# Reshaping a nanobody against bacterial Dps

The surface this nanobody covered was mostly helical: two stretches of the bacterial starvation protein Dps, with hydrophobic side chains lying among charged ones and a loop at the edge. Every structure and outcome here came from prediction, and none from experiment.

Target: MKLRKTRHPLDKQSREKSVALLNDFLVLAIDLRLQVKQAHWNVRGPNFISLHELFDRLAGELEETIDELAERVTALGGRALGTANRIASKTDLDDLPKKATGGAELVALIADRYASVAECAGLAIERAQKVDDEVTADLFIKTAHGLDRALWFLEATLEVAPEPCGCEESCSVPSPESDGVAADMKSGA

Starting nanobody: DVQLQESGGGSVQAGGSLTLSCTASGLISDEVVDGWYRQAPGKERELIATILPGDIPFYKDSVQGRFIITRDNTGDNTKSTVTLQMNRLKPEDTAVYYCNTHDLRYRTSTWGQGTRVTVSS

This is the structural model for those sequences.
Amino acid sequence: MKLRKTRHPLDKQSREKSVALLNDFLVLAIDLRLQVKQAHWNVRGPNFISLHELFDRLAGELEETIDELAERVTALGGRALGTANRIASKTDLDDLPKKATGGAELVALIADRYASVAECAGLAIERAQKVDDEVTADLFIKTAHGLDRALWFLEATLEVAPEPCGCEESCSVPSPESDGVAADMKSGA
Amino acid sequence: DVQLQESGGGSVQAGGSLTLSCTASGLISDEVVDGWYRQAPGKERELIATILPGDIPFYKDSVQGRFIITRDNTGDNTKSTVTLQMNRLKPEDTAVYYCNTHDLRYRTSTWGQGTRVTVSS
């Protein structure tokens, strides 16, 4: 991709690589936001109001992240690429099942996608560092923190406690686990 | 260090109400997930209500519409009270109830000592 002329201190090769990295990640971030909004629109059942609000908040946080990443692209002299045709042709995220409307099911599906995007953010940090673009690496670190926190919120709605701390044996509590079984997702069709 | 004080347990007739309180004190951030759990005799402990940062509540199906979790963080972040209002209680709600405070910023998880709730027919 041909870069615009800029006074930015990074050399042109580093800026080209960072722009490509940012635009590739932008695909996943935009797709994730769209999937979170679809969950927000369609969620039904117990905890509807809370899930409706949580998904809307998460989508808003993703919108802010998307804007920061896209503006870093243009600050480096690139063009931010975020159209529907590009997202559809390049995303690695599985689409949401058309019939998914149950709260626990949607939380599990969205949490899986957050985990995938968080893994990609970790790789993006390393790749930005390899091209000596520490400012872009810092932006991906900030992004990764936000994704990790969102994943914690989603998983907290599914947690099952192992033992109480009020008894002495309860003070050795292991990590919480989700029991969010999505029966339609497990049918194997 | 975070310290929890639970209160409000006891005995009540079916159809009655009880309010459980859990006051956390010590080093507490604004990124806290609080929960109420219960363990009935012979059963595993279960999460029944949780409250996320921003005071977004979540409930297990068996208590939805009867129990209300709230959190009061008025002032600064040195004291927090989480309340579980339990309405239209049933004998099946008989259990030991525990509060848990999980602080995401400080990476701490603290449990209360448990308070017994008994619901008679």
């Amino acid at each position: 991709m041909k870069l615009r002329k800029t006074r930015h201190p990074l050399d042109k090769q580093s800026r080209e690589k960072s722009v490509a990295l940012l635009n590739d990640f932008l695909v996943l971030a935009i797709d994730l936001r769209l999937q979170v909004k679809q969950a927000h629109w369609n969620v039904r059942g117990p905890n509807f109001i809370s899930l409706h609000e949580l998904f809307d908040r998460l989508a808003g946080e993703l919108e802010e992240t998307i804007d920061e990443l896209a503006e870093r692209v243009t600050a480096l002299g690139g063009r931010a690429l975020g159209t529907a045709n590009r997202i559809a042709s390049k995303t690695d995220l599985d689409d949401l099942p058309k019939k998914a409307t149950g709260g626990a099911e949607l939380v599990a599906l969205i949490a899986d996608r957050y985990a995938s995007v968080a893994e990609c953010a970790g790789l993006a940090i390393e790749r930005a560092q390899k091209v000596d673009d520490e400012v872009t690496a810092d932006l991906f670190i900030k992004t990764a923190h936000g994704l990790d926190r969102a994943l914690w919120f989603l998983e907290a709605t599914l947690e099952v406690a192992p033992e109480p701390c009020g008894c002495e044996e309860s003070c050795s509590v292991p990590s919480p686990e989700s029991d969010g079984v999505a029966a339609d997702m497990k049918s194997g069709a | 260090d975070v310290q929890l004080q639970e209160s409000g347990g006891g005995s009540v007739q079916a159809g009655g109400s009880l309010t459980l309180s859990c006051t956390a004190s010590g080093l507490i951030s604004d990124e806290v997930v609080d929960g109420w759990y219960r363990q009935a005799p012979g059963k595993e402990r279960e999460l029944i209500a949780t409250i996320l940062p921003g005071d977004i509540p979540f409930y297990k199906d068996s208590v939805q519409g009867r129990f209300i979790i709230t959190r009061d963080n008025t002032g600064d972040n040195t004291k927090s009270t989480v309340t579980l209002q339990m309405n239209r209680l049933k004998p099946e709600d008989t259990a030991v109830y525990y509060c848990n405070t999980h602080d995401l910023r400080y990476r701490t998880s603290t449990w209360g000592q448990g308070t017994r709730v008994t619901v008679s027919s």

Numbering runs sequentially along each chain, without an antibody scheme. Each candidate was built on the template, the best design up to that point, and compared with it.

## 1. V32I+G54W+F58I

V32I+G54W+F58I was a probable improvement. In the nanobody's CDR2, Gly54 had only grazed the target's Arg57, whereas tryptophan lay against Leu54, Arg57, Leu58, Glu61 and Phe153. Its broad ring plausibly suited those hydrophobic groups and the carbon stems of the charged ones.

Ile58 kept the target's Asn47 and Thr157, gave up Ser50, Leu51 and Leu54, and reached Val160. Position 32, in CDR1, made no lasting contact either way. The pose shifted, and the nanobody's Pro53 lost its backbone hydrogen bond to Arg57. No single mutation could claim the gain, and all three entered the template.

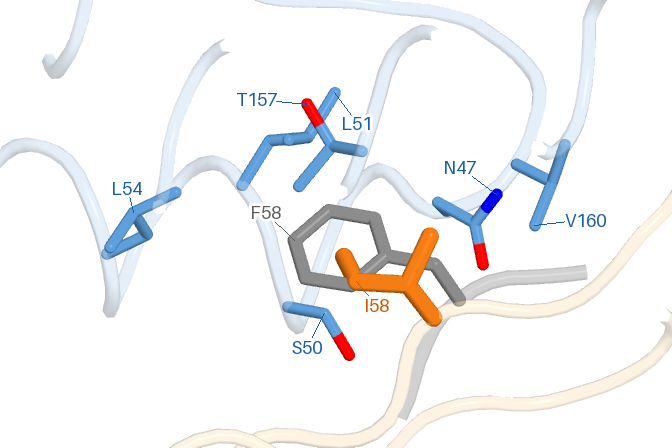
F58I near target Asn47, Leu51, Thr157 and Val160, with the old side chain gray, the new one orange and target residues blue. These views use one predicted model apiece and draw its polar contacts as dashes; some don't hold up in repeat predictions, and the text doesn't count them.

## 2. V33Y+P57N+Y59N

The predicted effect of V33Y+P57N+Y59N was strongly unfavorable, and the nanobody could not be placed reliably. Its Val33 had rested on the target's Trp152, while Pro57 and Tyr59 made backbone hydrogen bonds to Ser50 and Asn47. Tyrosine may have crowded Trp152, or losing proline may have loosened CDR2.

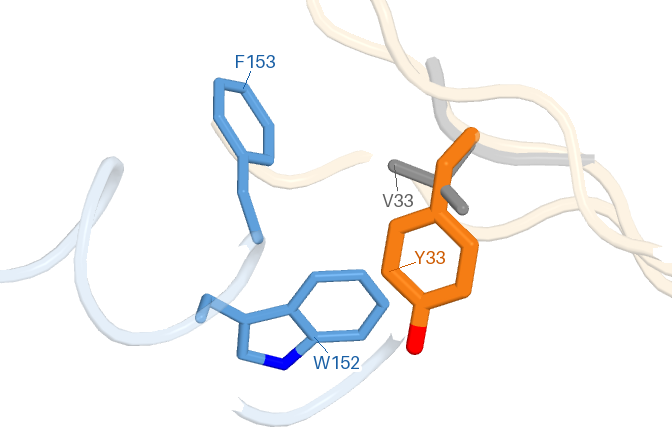
V33Y laid onto the earlier pose, beside target Trp152 and Phe153.

## 3. I32T+W54G+R107K

Variant I32T+W54G+R107K was modelled as a badly compromised binder with an uncertain pose. The nanobody's Ile32 had no stable contact, and Arg107 in CDR3 only brushed the target's Asp148 and Trp152. Removing the well-packed Trp54 ring was the likeliest cause, though it was not tested alone.

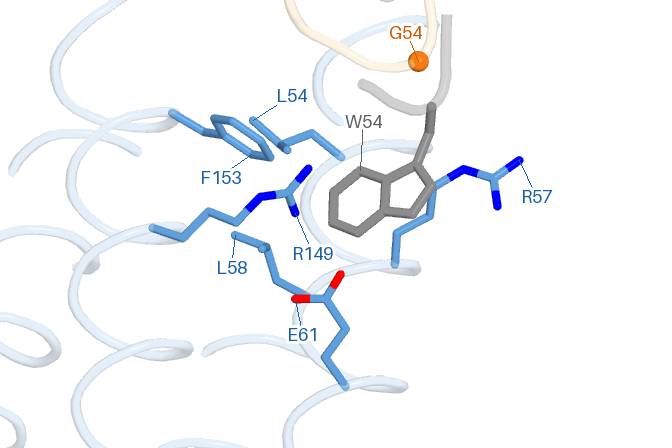
W54G facing target Leu54, Arg57, Leu58, Glu61 and Phe153.

## 4. I56V+I58V+R107T

I56V+I58V+R107T was a probable severe impairment, leaving no trustworthy pose. The nanobody's Ile56 had covered the target's Ser50, Glu53 and Leu54, and Ile58 had met Asn47, Thr157 and Val160. Shortening both may have loosened their fit, although the peripheral Arg107 changed too.

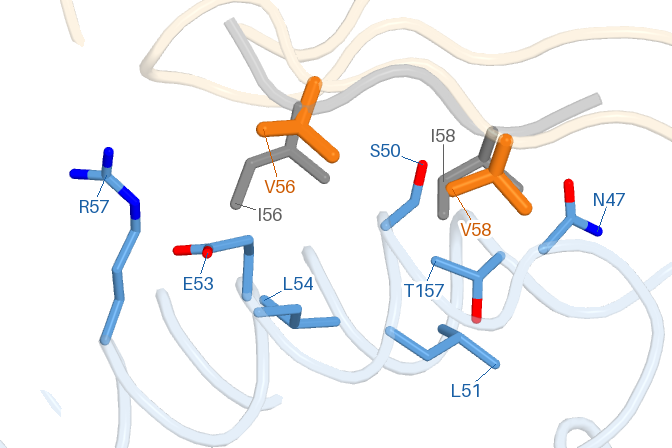
I56V and I58V near target Asn47, Ser50, Glu53, Leu54 and Thr157.

## 5. I28L

The computed effect of I28L was about neutral. Neither isomer made lasting contact with Dps from this CDR1 position, and the template kept isoleucine.

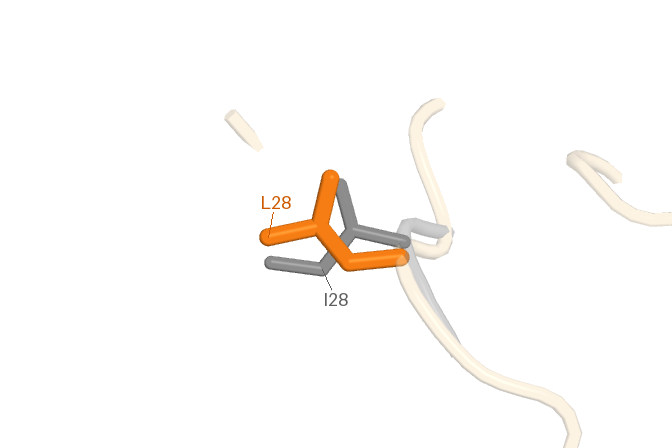
I28L, with no target residue near enough to draw.

## 6. V33I+R105Y

Variant V33I+R105Y was predicted to be an improved binder. Where Val33 had touched the target's Trp152, isoleucine also reached Phe153, and the nanobody's Ile58 picked up Leu51. An extra carbon against aromatic rings was a reasonable explanation. But position 105 in CDR3, despite having no steady contact before or after, could have contributed. Both mutations were carried forward.

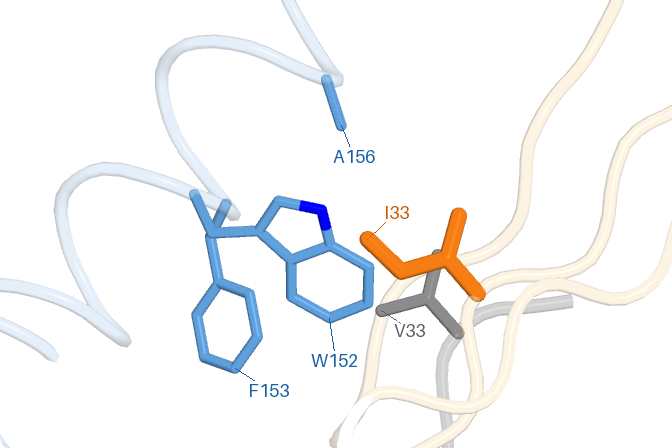
V33I beside target Trp152, Phe153 and Ala156.

## 7. E31W+I58Y

E31W+I58Y probably impaired binding greatly, and its placement was unreliable. Glu31 in CDR1 had formed a salt bridge with the target's Arg149, which tryptophan could not replace. Tyrosine also brought a bulky, polar-tipped ring to where Ile58 had fitted against Asn47, Leu51, Thr157 and Val160. Either change might have been responsible.

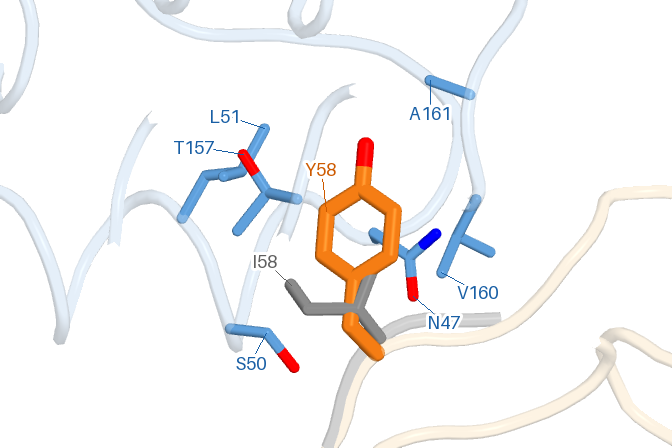
I58Y near target Asn47, Leu51, Thr157 and Val160.

## 8. W54E+I58L+Y59N

For W54E+I58L+Y59N, the expected effect was very unfavorable, with no dependable pose. Glutamate put a negative charge where Trp54 had covered the target's leucines and Phe153, close to Glu61, which plausibly hurt. The reshaped side chain at 58 and the loss of Tyr59, whose backbone had bonded to the target's Asn47, could have added to the cost.

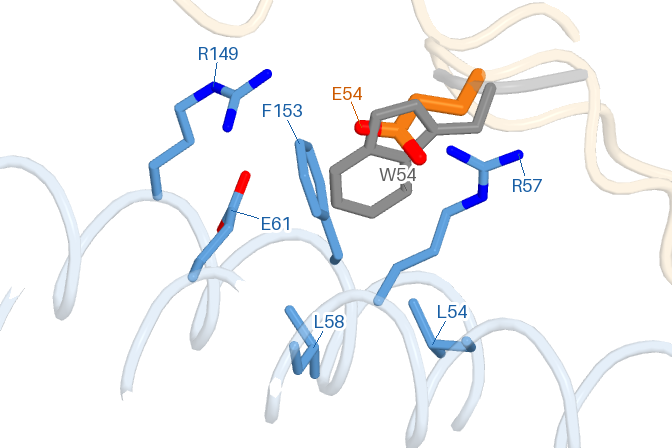
W54E laid onto the earlier pose, near target Leu54, Leu58, Glu61 and Phe153.

## 9. I58M+Y59L

Variant I58M+Y59L was modelled as a weaker binder. Methionine touched the same target residues as isoleucine, Leu59 kept the backbone bond to Asn47, and the nanobody's Gln64 even added a hydrogen bond to Asn47. The contacts did not explain the decline, and the template stood.

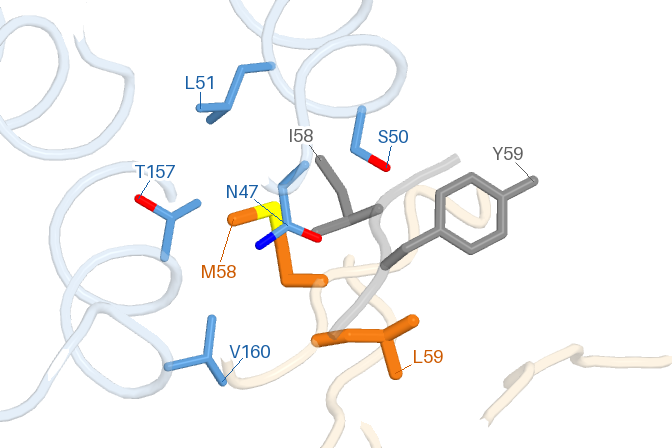
I58M and Y59L near target Asn47, Leu51, Thr157 and Val160.

## 10. S109P

S109P was a probable large improvement. Neither serine nor proline at this CDR3 position held a contact with Dps, yet the interface changed. The nanobody's Ile33 gained the target's Ala156, Leu52 gained Phe153, and His102 formed a hydrogen bond to Trp152, while Ile58 let go of Asn47 and Leu51. Proline restricts the backbone, so it may have held CDR3 in a better-fitting shape. Pro109 joined the template.

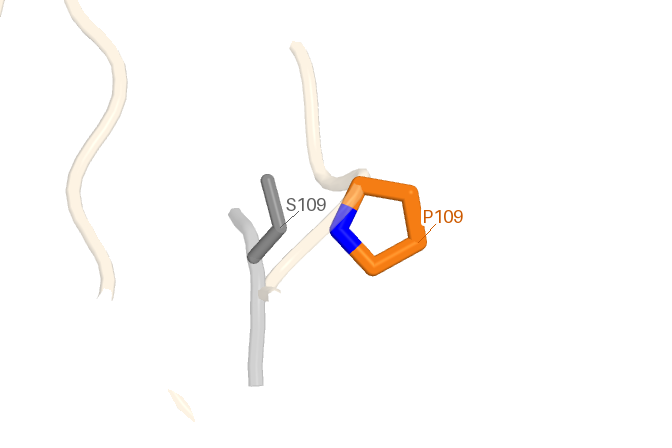
S109P, with the old binder laid onto the new pose and no target residue near enough to draw.

## 11. L52S+W54D

The predicted effect of L52S+W54D was heavily unfavorable, and the pose became uncertain. In CDR2, Leu52 and Trp54 had both pressed on the target's Leu54 and Phe153. A small polar residue and an acid presumably left that hydrophobic patch poorly covered.

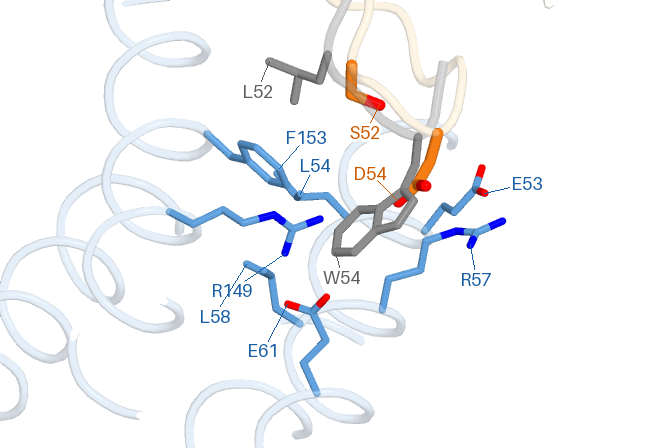
L52S and W54D laid onto the earlier pose, near target Leu54, Arg57, Glu61 and Phe153.

## 12. L52V+I56K+I58T

Variant L52V+I56K+I58T came out as a far poorer binder in the prediction, without a credible pose. It shortened Leu52 over the target's Phe153, put a charge at 56 beside Leu54, and brought a hydroxyl toward Val160 at 58. Lysine might have paired with the target's Glu53, but any such benefit seemed outweighed by lost hydrophobic packing.

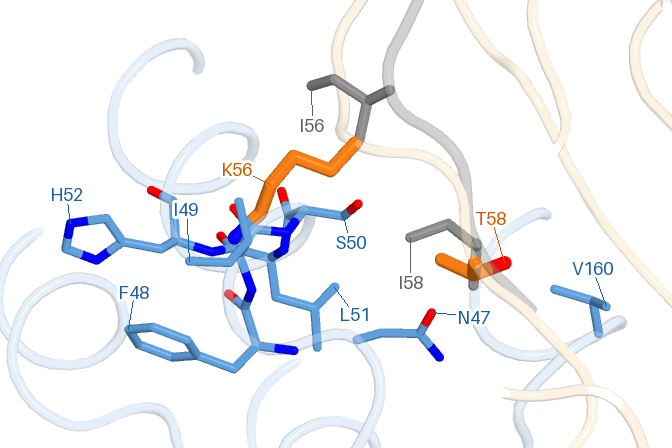
I56K and I58T laid onto the earlier pose, near target Asn47, Ser50, Leu51 and Val160.

## 13. I56F

I56F was a probable major impairment. Phenylalanine kept the target's Ser50, Glu53 and Leu54 and added Arg57, and the nanobody's Ile58 regained Asn47 and Leu51. However, Leu52 lost the target's Phe153, and Trp54 lost Leu58 and Glu61. The larger ring apparently made its own contacts at its neighbors' expense.

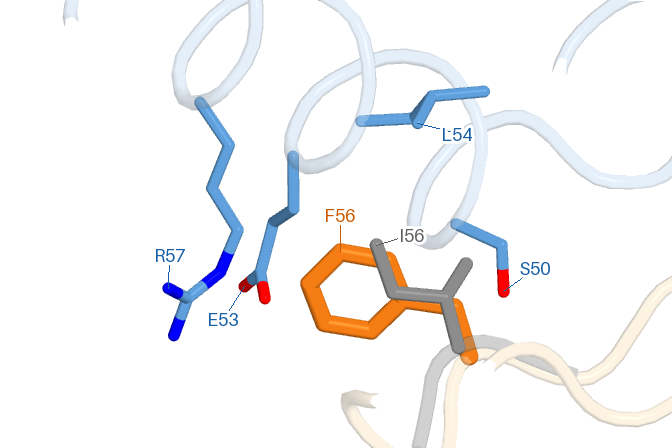
I56F against target Ser50, Glu53, Leu54 and Arg57.

## 14. L52A

The computed effect of L52A was sharply unfavorable. Alanine no longer reached the target's Leu54 or Phe153, and Leu104 in CDR3 lost His145, although Ile58 recovered Asn47 and Leu51. This lone mutation suggested that position 52 needed leucine's reach, consistent with the candidates carrying serine or valine there.

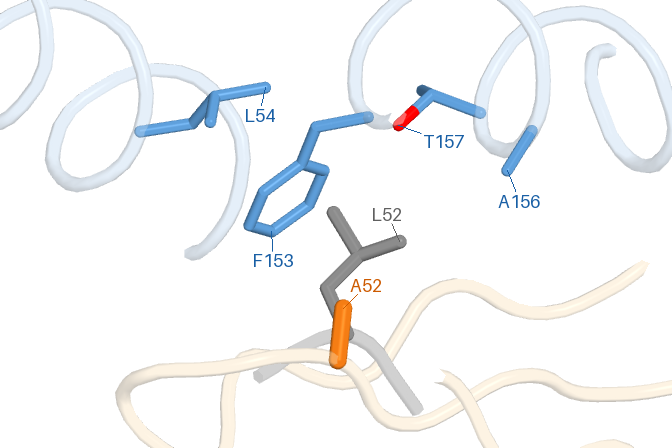
L52A near target Leu54, Phe153, Ala156 and Thr157.

## 15. I33V+I58R+L104V

Variant I33V+I58R+L104V was predicted to be a severely compromised binder and could not be positioned with confidence. Ile33 had met the target's Trp152 and Ala156, and Leu104 had met His145, Arg149 and Trp152. Trimming both may have uncovered Trp152, while arginine at 58 brought a long, charged side chain toward Thr157 and Val160.

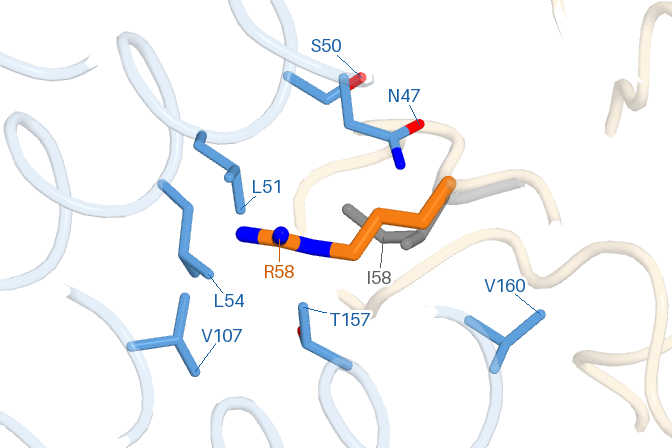
I58R laid onto the earlier pose, near target Leu51, Thr157 and Val160.

## What the predictions favored

The best design was candidate 10, carrying V32I+V33I+G54W+F58I+R105Y+S109P. It had a confidently modelled interface and was predicted to bind far better than the starting nanobody.

Final nanobody: DVQLQESGGGSVQAGGSLTLSCTASGLISDEIIDGWYRQAPGKERELIATILPWDIPIYKDSVQGRFIITRDNTGDNTKSTVTLQMNRLKPEDTAVYYCNTHDLYYRTPTWGQGTRVTVSS

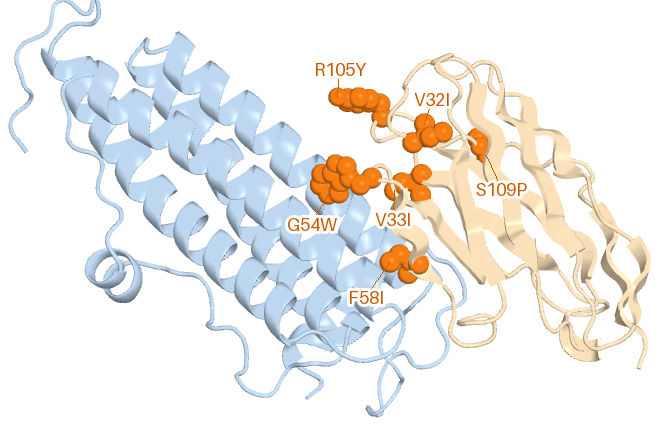
The final complex, with the target pale blue, the binder pale orange and the changed side chains as orange spheres.

The predictions favored close hydrophobic cover of the target's Leu54, Trp152 and Phe153. In CDR2, that meant leucine at 52, a broad tryptophan at 54, and isoleucines at 56 and 58, the last facing Thr157 and Val160. The nanobody's Ile33, His102 and Leu104 surrounded Trp152, with Pro109 apparently helping indirectly.

Polar links completed the modelled interface: the nanobody's Glu31 paired with Arg149, His102 and Tyr105 hydrogen-bonded to Trp152 and His145, and the backbone at 57 and 59 bonded to Ser50 and Asn47.

The clearest changes to avoid were shrinking Leu52 and putting phenylalanine at 56. On the less direct evidence of combined mutations, the predictions also disfavored losing the Glu31 salt bridge and placing small, polar or charged side chains at the hydrophobic positions of CDR2.